Client: What surface does this minibinder cover? The target is endoribonuclease L-PSP from Halobacteria.

Target: MVQSSRETQSGDATVPEAEAVEFEKTSSKSKRQREGVGNGSAYGVRTGESDLLFFEGIVPEESGVVMSEYSIEEQTALCLDRLESLLSARDMTLDDVMKIEVQVTDMDSRAAVDDVYRARFDGTYPPRTTVGVCSLPGNAAVQLDVIAADE

Starting design: MEKYAIAQIVEEGNKAAVAWIKISDDGEVFLDLELFETSDGRPPEVDVEVYNTPTDEELTEEQKKAVAEARKIAKEFAKENGLSKEFEEVKPRN

Modelled complex:
């Protein structure tokens, strides 16, 4: 039976790393904030003992300030820098990323985001969903939601 | 074992569902399901990119069974959310 857990309230049954889930709770989206963006559920089939980590709401932030005036390329690079820092704190790298959801306020900027993304991932690229949204925190142009595996 | 991913999408009216089936370095199969829905009747703006999609020869029999179960769960998810069309495979960009 294939199942995964994306539920924030039930982290002690199917999500072995509650701390990673708590880290992602601050980025939970309401239906009103996500007009134009749907809600999702995640289920995993576990054929091994890998821990799954969820990093949600990675905005292009420096010292608590969203750098909304940066170019889309710079904002994307900053999000990826932040992701690397979060992974490094758990002795992980970008190679451990299983999936990235990229949220953008302007789908026409997708090519620029793609260029930064491809330059950053060497060789095998994680799967990616790019979704257009009405707005993002701090007037950011891009946000990442990430699933990684601690193997 | 190498990391692999399979992606499927279905788009219908103001909704889209995406199913990600990821096979990790140690062979564990993971399914991620997403539903996108607009409130104004427009189709959701969703683009899906997948790389390194496996062939059947690259999967063990156990992994093929897990993938088949993941596809069944994804189909039920879409149906429960009002999507009557079938998922389509997203072609890898390699």
């Amino acid at each position: 039976m294939v199942q995964s857990s994306r539920e924030t309230q039930s982290g002690d049954a199917t999500v072995p790393e509650a701390e990673a889930v708590e880290f992602e709770k601050t980025s939970s989206k309401s239906k009103r904030q996500r007009e134009g963006v749907g809600n999702g559920s995640a289920y995993g089939v576990r054929t091994g003992e890998s821990d799954l980590l969820f990093f949600e709401g990675i905005v292009p932030e420096e010292s608590g300030v969203v750098m909304s005036e940066y170019s889309i390329e710079e904002q994307t690079a900053l999000c990826l820098d932040r992701l690397e820092s979060l992974l490094s704190a758990r002795d992980m790298t970008l190679d451990d990323v299983m999936k990235i959801e990229v949220q953008v306020t302007d789908m026409d900027s997708r090519a620029a985001v793609d260029d930064v993304y491809r330059a950053r991932f060497d060789g095998t690229y994680p799967p990616r969903t790019t979704v257009g949204v009405c707005s993002l925190p701090g007037n950011a142009a891009v946000q990442l939601d990430v699933i990684a595996a601690d193997e | 074992m190498e990391k692999y991913a399979i992606a499927q999408i279905v788009e219908e009216g103001n909704k889209a569902a995406v199913a990600w089936i990821k096979i990790s370095d140690d062979g564990e199969v993971f399914l991620d399901l997403e539903l996108f829905e607009t409130s104004d009747g427009r189709p959701p703006e969703v683009d899906v990119e997948v790389y390194n999609t496996p062939t059947d020869e690259e999967l063990t029999e156990e992994q093929k069974k897990a993938v088949a179960e993941a596809r069944k769960i994804a189909k039920e998810f879409a149906k429960e959310n009002g999507l009557s069309k079938e998922f389509e495979e997203v072609k890898p960009r390699n």

Consultant: It lies across a face of the target's sheet, covering hydrophobic L52, M98 and P127 along with charged K99. Acidic D95 and E151 border one side, and R110, R118 and R128 the other. Nothing here is measured: the structures and binding effects are all computational predictions.

Client: Take the binder with G to T at position 27 and E to Y at position 69. Is that affinity-enhancing, affinity-reducing or neutral?

Consultant: The G27 backbone hydrogen-bonds to target T47, while E69 has no lasting contact. The prediction is strongly affinity-reducing, so the start remains the working design. No reliable bound arrangement emerges. Threonine may not tolerate a backbone shape that glycine allows, but either mutation could be responsible.

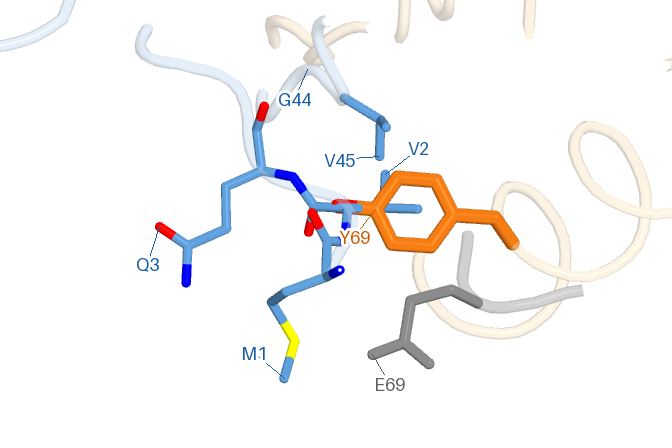
E to Y at position 69, overlaid on the earlier pose, with the old side chain gray, the new one orange and target residues, including G44 and V45, blue. Dashes in these pictures mark polar contacts in a single prediction; the description keeps to bonds found in a majority of the models.

Client: Does D to K at position 26 make a better binder?

Consultant: D26, in a loop, hydrogen-bonds to target S50 but sits near the like charge of target E151. Yes, it's predicted to be better, and it becomes the working design. Lysine rests against E151 and hydrogen-bonds to its backbone. Removing the repulsion probably helps.

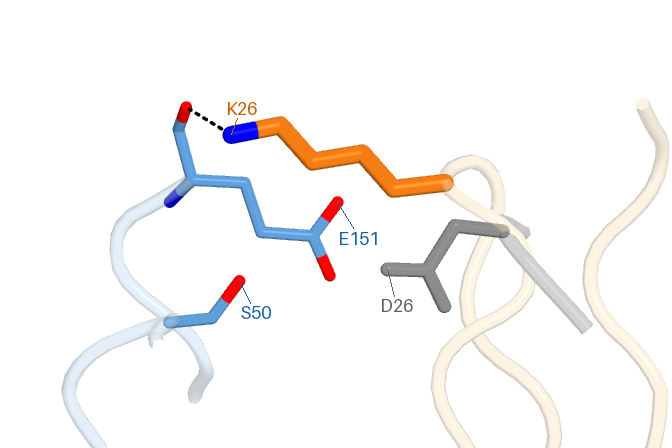
D to K at position 26, with target S50 and E151.

Client: How does predicted affinity change with E to I at position 45 and E to D at position 80?

Consultant: E45 lies against target M107 and pairs backbones with G132; E80 only grazes target T14. Predicted affinity falls sharply, and neither mutation is kept. With no dependable model of the complex, contacts can't explain why.

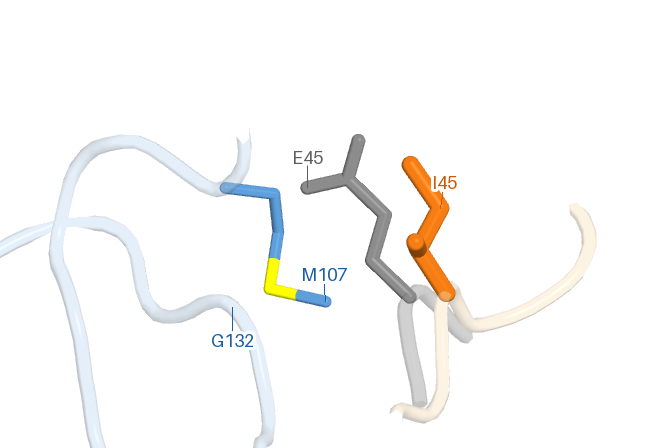
E to I at position 45, overlaid on the earlier pose, with target M107 and G132.

Client: How would you classify K to H at position 26 with E to L at position 37?

Consultant: K26 holds target E151, and E37 brushes target V37 and G38. The pair is modelled as affinity-reducing and is dropped. Histidine still hydrogen-bonds to E151, leucine finds no stable partner, and the binder shifts. Losing lysine's positive charge may contribute.

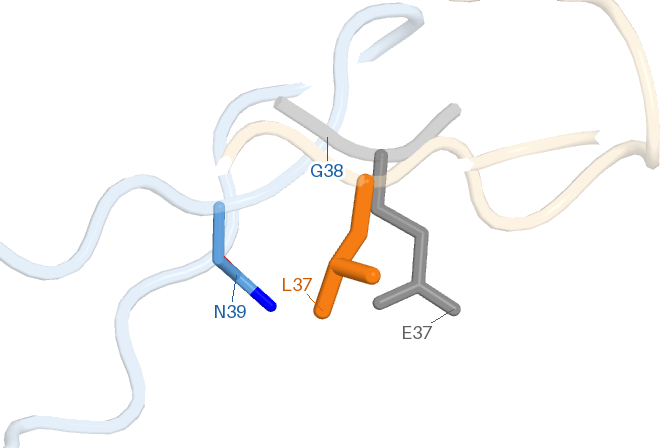
E to L at position 37, with target G38 and N39.

Client: Is the binder better with D to A at position 25 and A to E at position 66?

Consultant: D25 sits near acidic target E151, and A66, in the helix, touches target F23. No, it's predicted to be on par, so the working design stays. The binder shifts, with A25 skimming E151 and E66 skimming target K25. Reduced repulsion might be offset by lost packing.

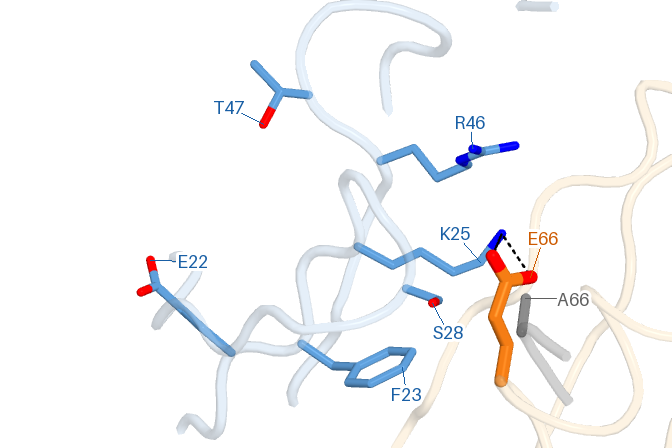
A to E at position 66, with target residues including F23 and K25.

Client: Describe the effect of K to L at position 65.

Consultant: K65 is a helix residue with no consistent target contact. Predicted affinity holds steady, and lysine stays. Leucine doesn't engage the target either, which probably explains the indifference.

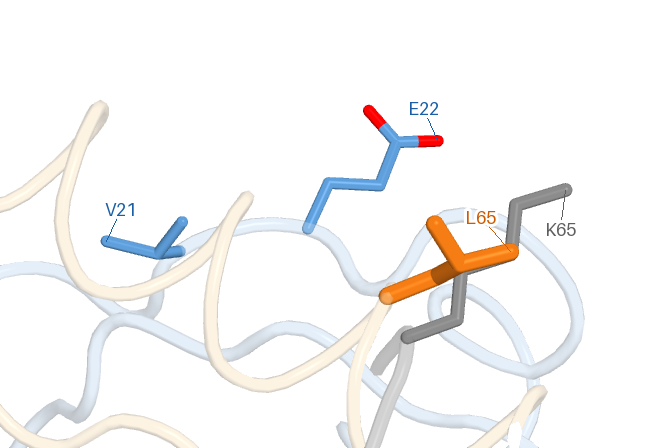
K to L at position 65, with target V21 and E22.

Client: Is E to A at position 45 enhancing, reducing or neutral?

Consultant: E45 is the strand residue meeting target M107 and G132. The prediction is neutral, so glutamate remains. Alanine preserves both the packing and the backbone hydrogen bond, suggesting that the charge is dispensable. The earlier drop then more likely involves isoleucine itself or the mutation at position 80.

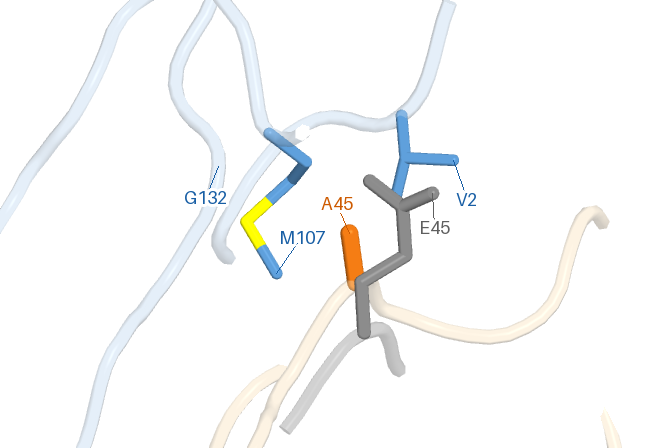
E to A at position 45, with target V2, M107 and G132.

Client: Does V to R at position 50 improve on the working design?

Consultant: V50 sits in a loop without a regular target partner. No, it's predicted to be a far poorer binder, and valine stays. The variant can't be placed reliably on the target. Arginine may bring too much bulk and positive charge near target R118 and R128.

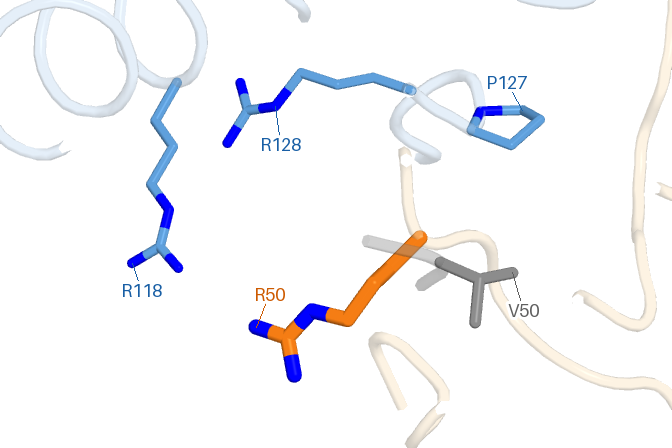
V to R at position 50, overlaid on the earlier pose, with target R118, P127 and R128.

Client: What happens with L to K at position 31 and V to A at position 50?

Consultant: L31 pairs backbones with target V45, while V50 has no persistent contact. Predicted affinity is about unchanged, and neither is kept. The binder shifts, and neither new residue holds on to the target. Tolerance of alanine suggests that the trouble at position 50 comes from adding arginine more than from losing valine.

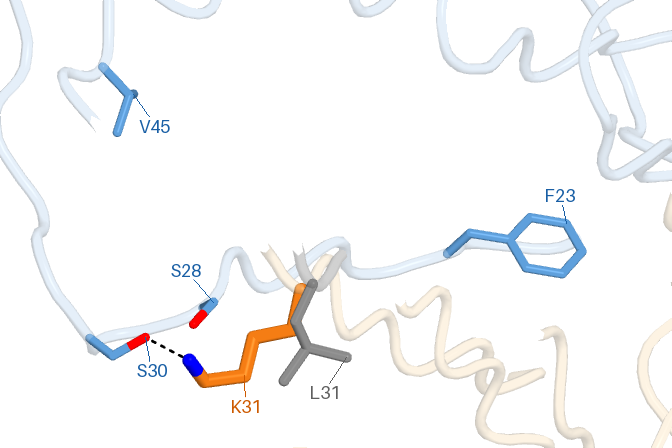
L to K at position 31, with target F23, S28, S30 and V45.

Client: Classify W to F at position 20.

Consultant: W20, on the second strand, presses against target K99, P127 and R128 and hydrogen-bonds to T129. The mutation is predicted to be strongly affinity-enhancing and joins K26 in the working design. Phenylalanine keeps only the K99 and P127 contacts. The smaller ring may fit more comfortably, though the contacts alone don't explain so large a gain.

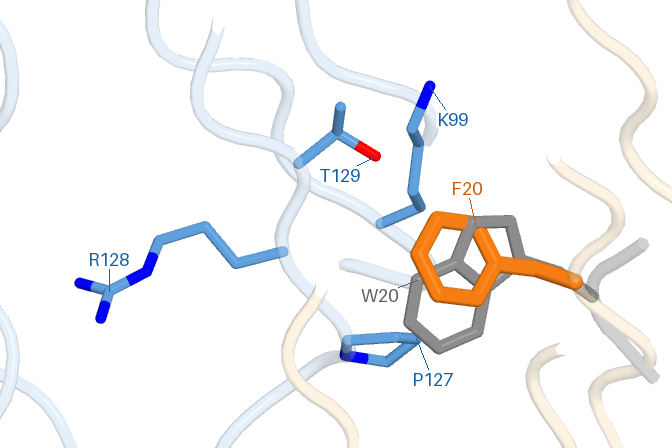
W to F at position 20, with target K99, P127, R128 and T129.

Client: Is the variant with D to R at position 25 and F to Y at position 36 a better binder?

Consultant: D25 still faces target E151, and F36 lies against target S4, T129 and V131. Yes, it's computed to be better, and both carry forward. Arginine forms salt bridges with target D95, D96 and E151 and hydrogen-bonds to the D95 backbone. Tyrosine keeps its ring on T129 and V131 and adds a hydrogen bond to target E101. Both plausibly suit these acidic partners, but their contributions can't be separated.

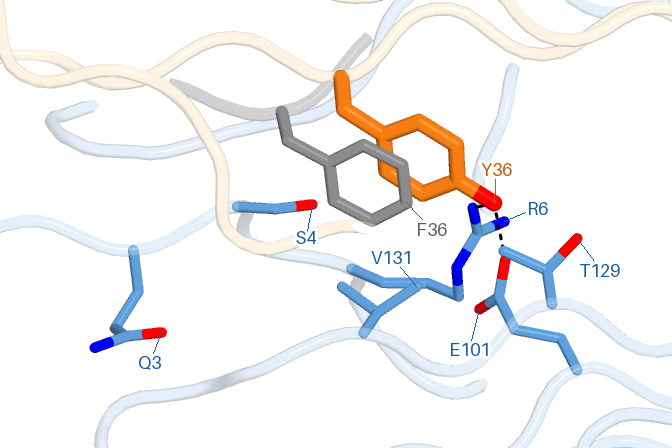
F to Y at position 36, with target residues including E101, T129 and V131.

Client: How does predicted affinity respond to K to L at position 22?

Consultant: K22, on the second strand, touches target M98 and P127. Predicted affinity rises, and leucine enters the working design. It nestles against target M98 and K99, and the binder shifts so that its V50 and Y51 reach P127. A nonpolar side chain probably covers this patch without the cost of burying a charge.

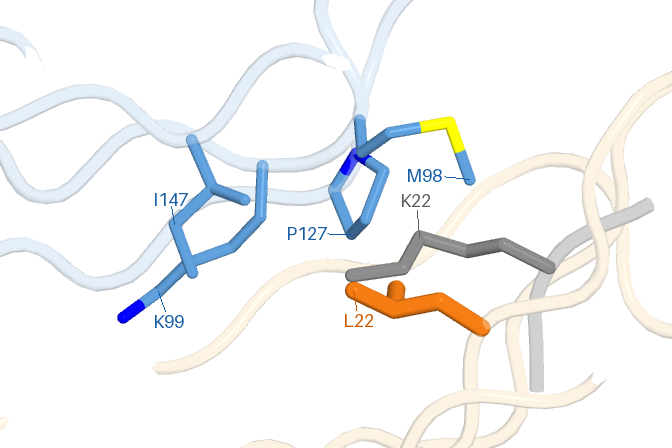
K to L at position 22, with target M98, K99, P127 and I147.

Client: Which class fits E to I at position 49?

Consultant: Binder E49 forms salt bridges with target R110 and R128, pairs backbones with R128, and lies near acidic D114. The prediction is neutral, so glutamate stays. Isoleucine retains only the backbone bond as the binder shifts. Perhaps relief from D114 balances the lost bridges, or they add little.

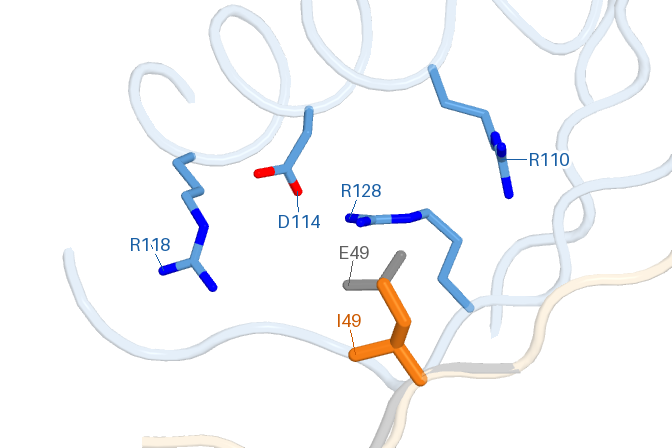
E to I at position 49, with target R110, D114, R118 and R128.

Client: Does E to F at position 62 give a better binder?

Consultant: E62, in the helix, makes no sustained target contact. No, the two are predicted to be on par, and it isn't adopted. Phenylalanine does reach target A20, V21 and T47, but that extra packing apparently brings little net benefit.

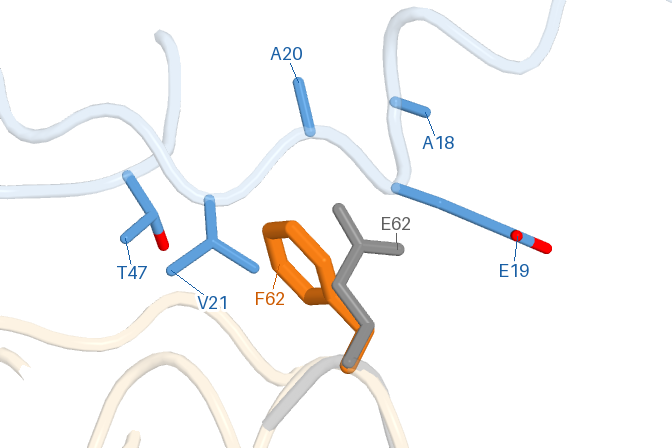
E to F at position 62, with the old binder overlaid on the new pose near target A20, V21 and T47.

Client: Describe the change from E to F at position 28 with L to T at position 33.

Consultant: E28 hydrogen-bonds to target S50 near the like charge of E151; L33 has no firm contact in the working design. Predicted affinity stays level, so neither is retained. In a shifted pose, phenylalanine lies against target E49 and S50, and threonine hydrogen-bonds to the backbone of target E7. These may simply replace interactions of similar worth.

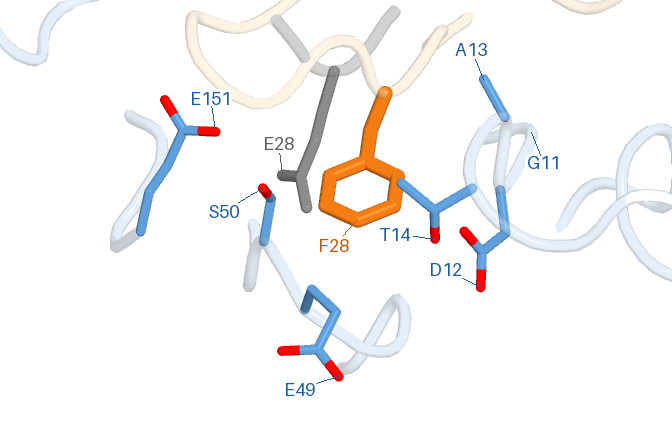
E to F at position 28, with target residues including E49, S50 and E151.

Client: Is R to K at position 25 enhancing, reducing or neutral?

Consultant: R25 now has a salt bridge and hydrogen bond with target D95, and its backbone bonds to target E151. The prediction is neutral, and arginine remains. The binder shifts, with lysine bridging to target D95 and D96 and keeping the E151 bond. Either positive side chain seems to serve.

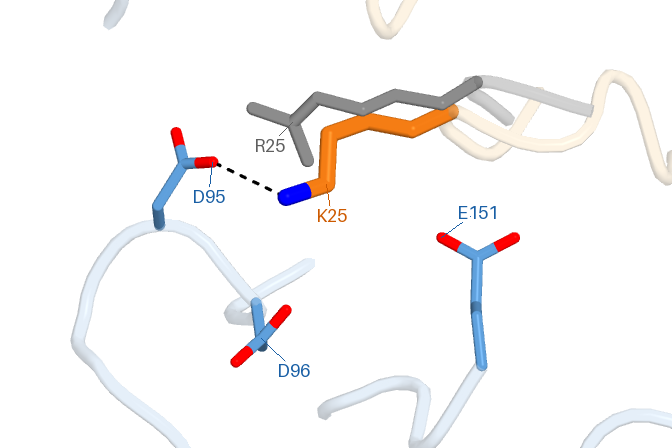
R to K at position 25, with target D95, D96 and E151.

Client: Which design ranks best overall?

Consultant: The one carrying F20, L22, R25, K26 and Y36. It is predicted to bind far better than the start, with a confidently modelled interface.

Its sequence: MEKYAIAQIVEEGNKAAVAFILISRKGEVFLDLELYETSDGRPPEVDVEVYNTPTDEELTEEQKKAVAEARKIAKEFAKENGLSKEFEEVKPRN

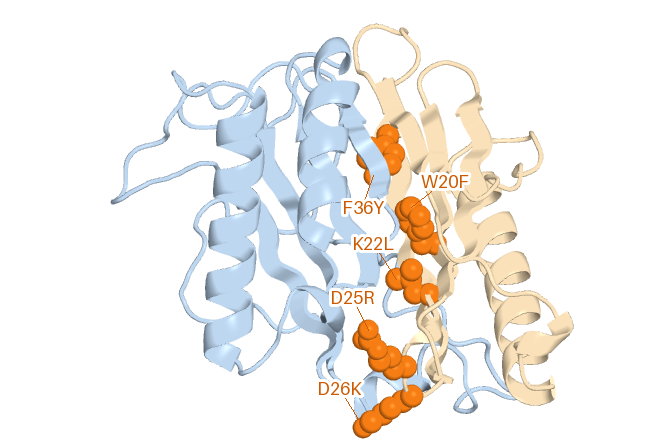
The whole final complex, with the target pale blue, the binder pale orange and side chains that differ from the start as orange spheres.

Client: What does this target want from a binder?

Consultant: The predictions favor a nonpolar center, with phenylalanine over tryptophan at binder position 20 and leucine over lysine at 22, covering target M98, K99 and P127. Facing target D95, D96 and E151, they favor lysine at 26 and either arginine or lysine at 25. Tyrosine at 36 appears to suit target E101, though its gain is seen only together with R25. Binder positions 45, 47 and 49 pair backbones with target G132, T130 and R128, and the charge at either 45 or 49 looks optional.

Adding hydrophobic residues at helix position 62 or 65 earns no predicted gain. The predictions argue against aspartate at 26, beside the target's acidic edge, and arginine at 50, near its basic one. They also disfavor the binder pairs T27 with Y69, I45 with D80, and H26 with L37, without showing which member of each is to blame.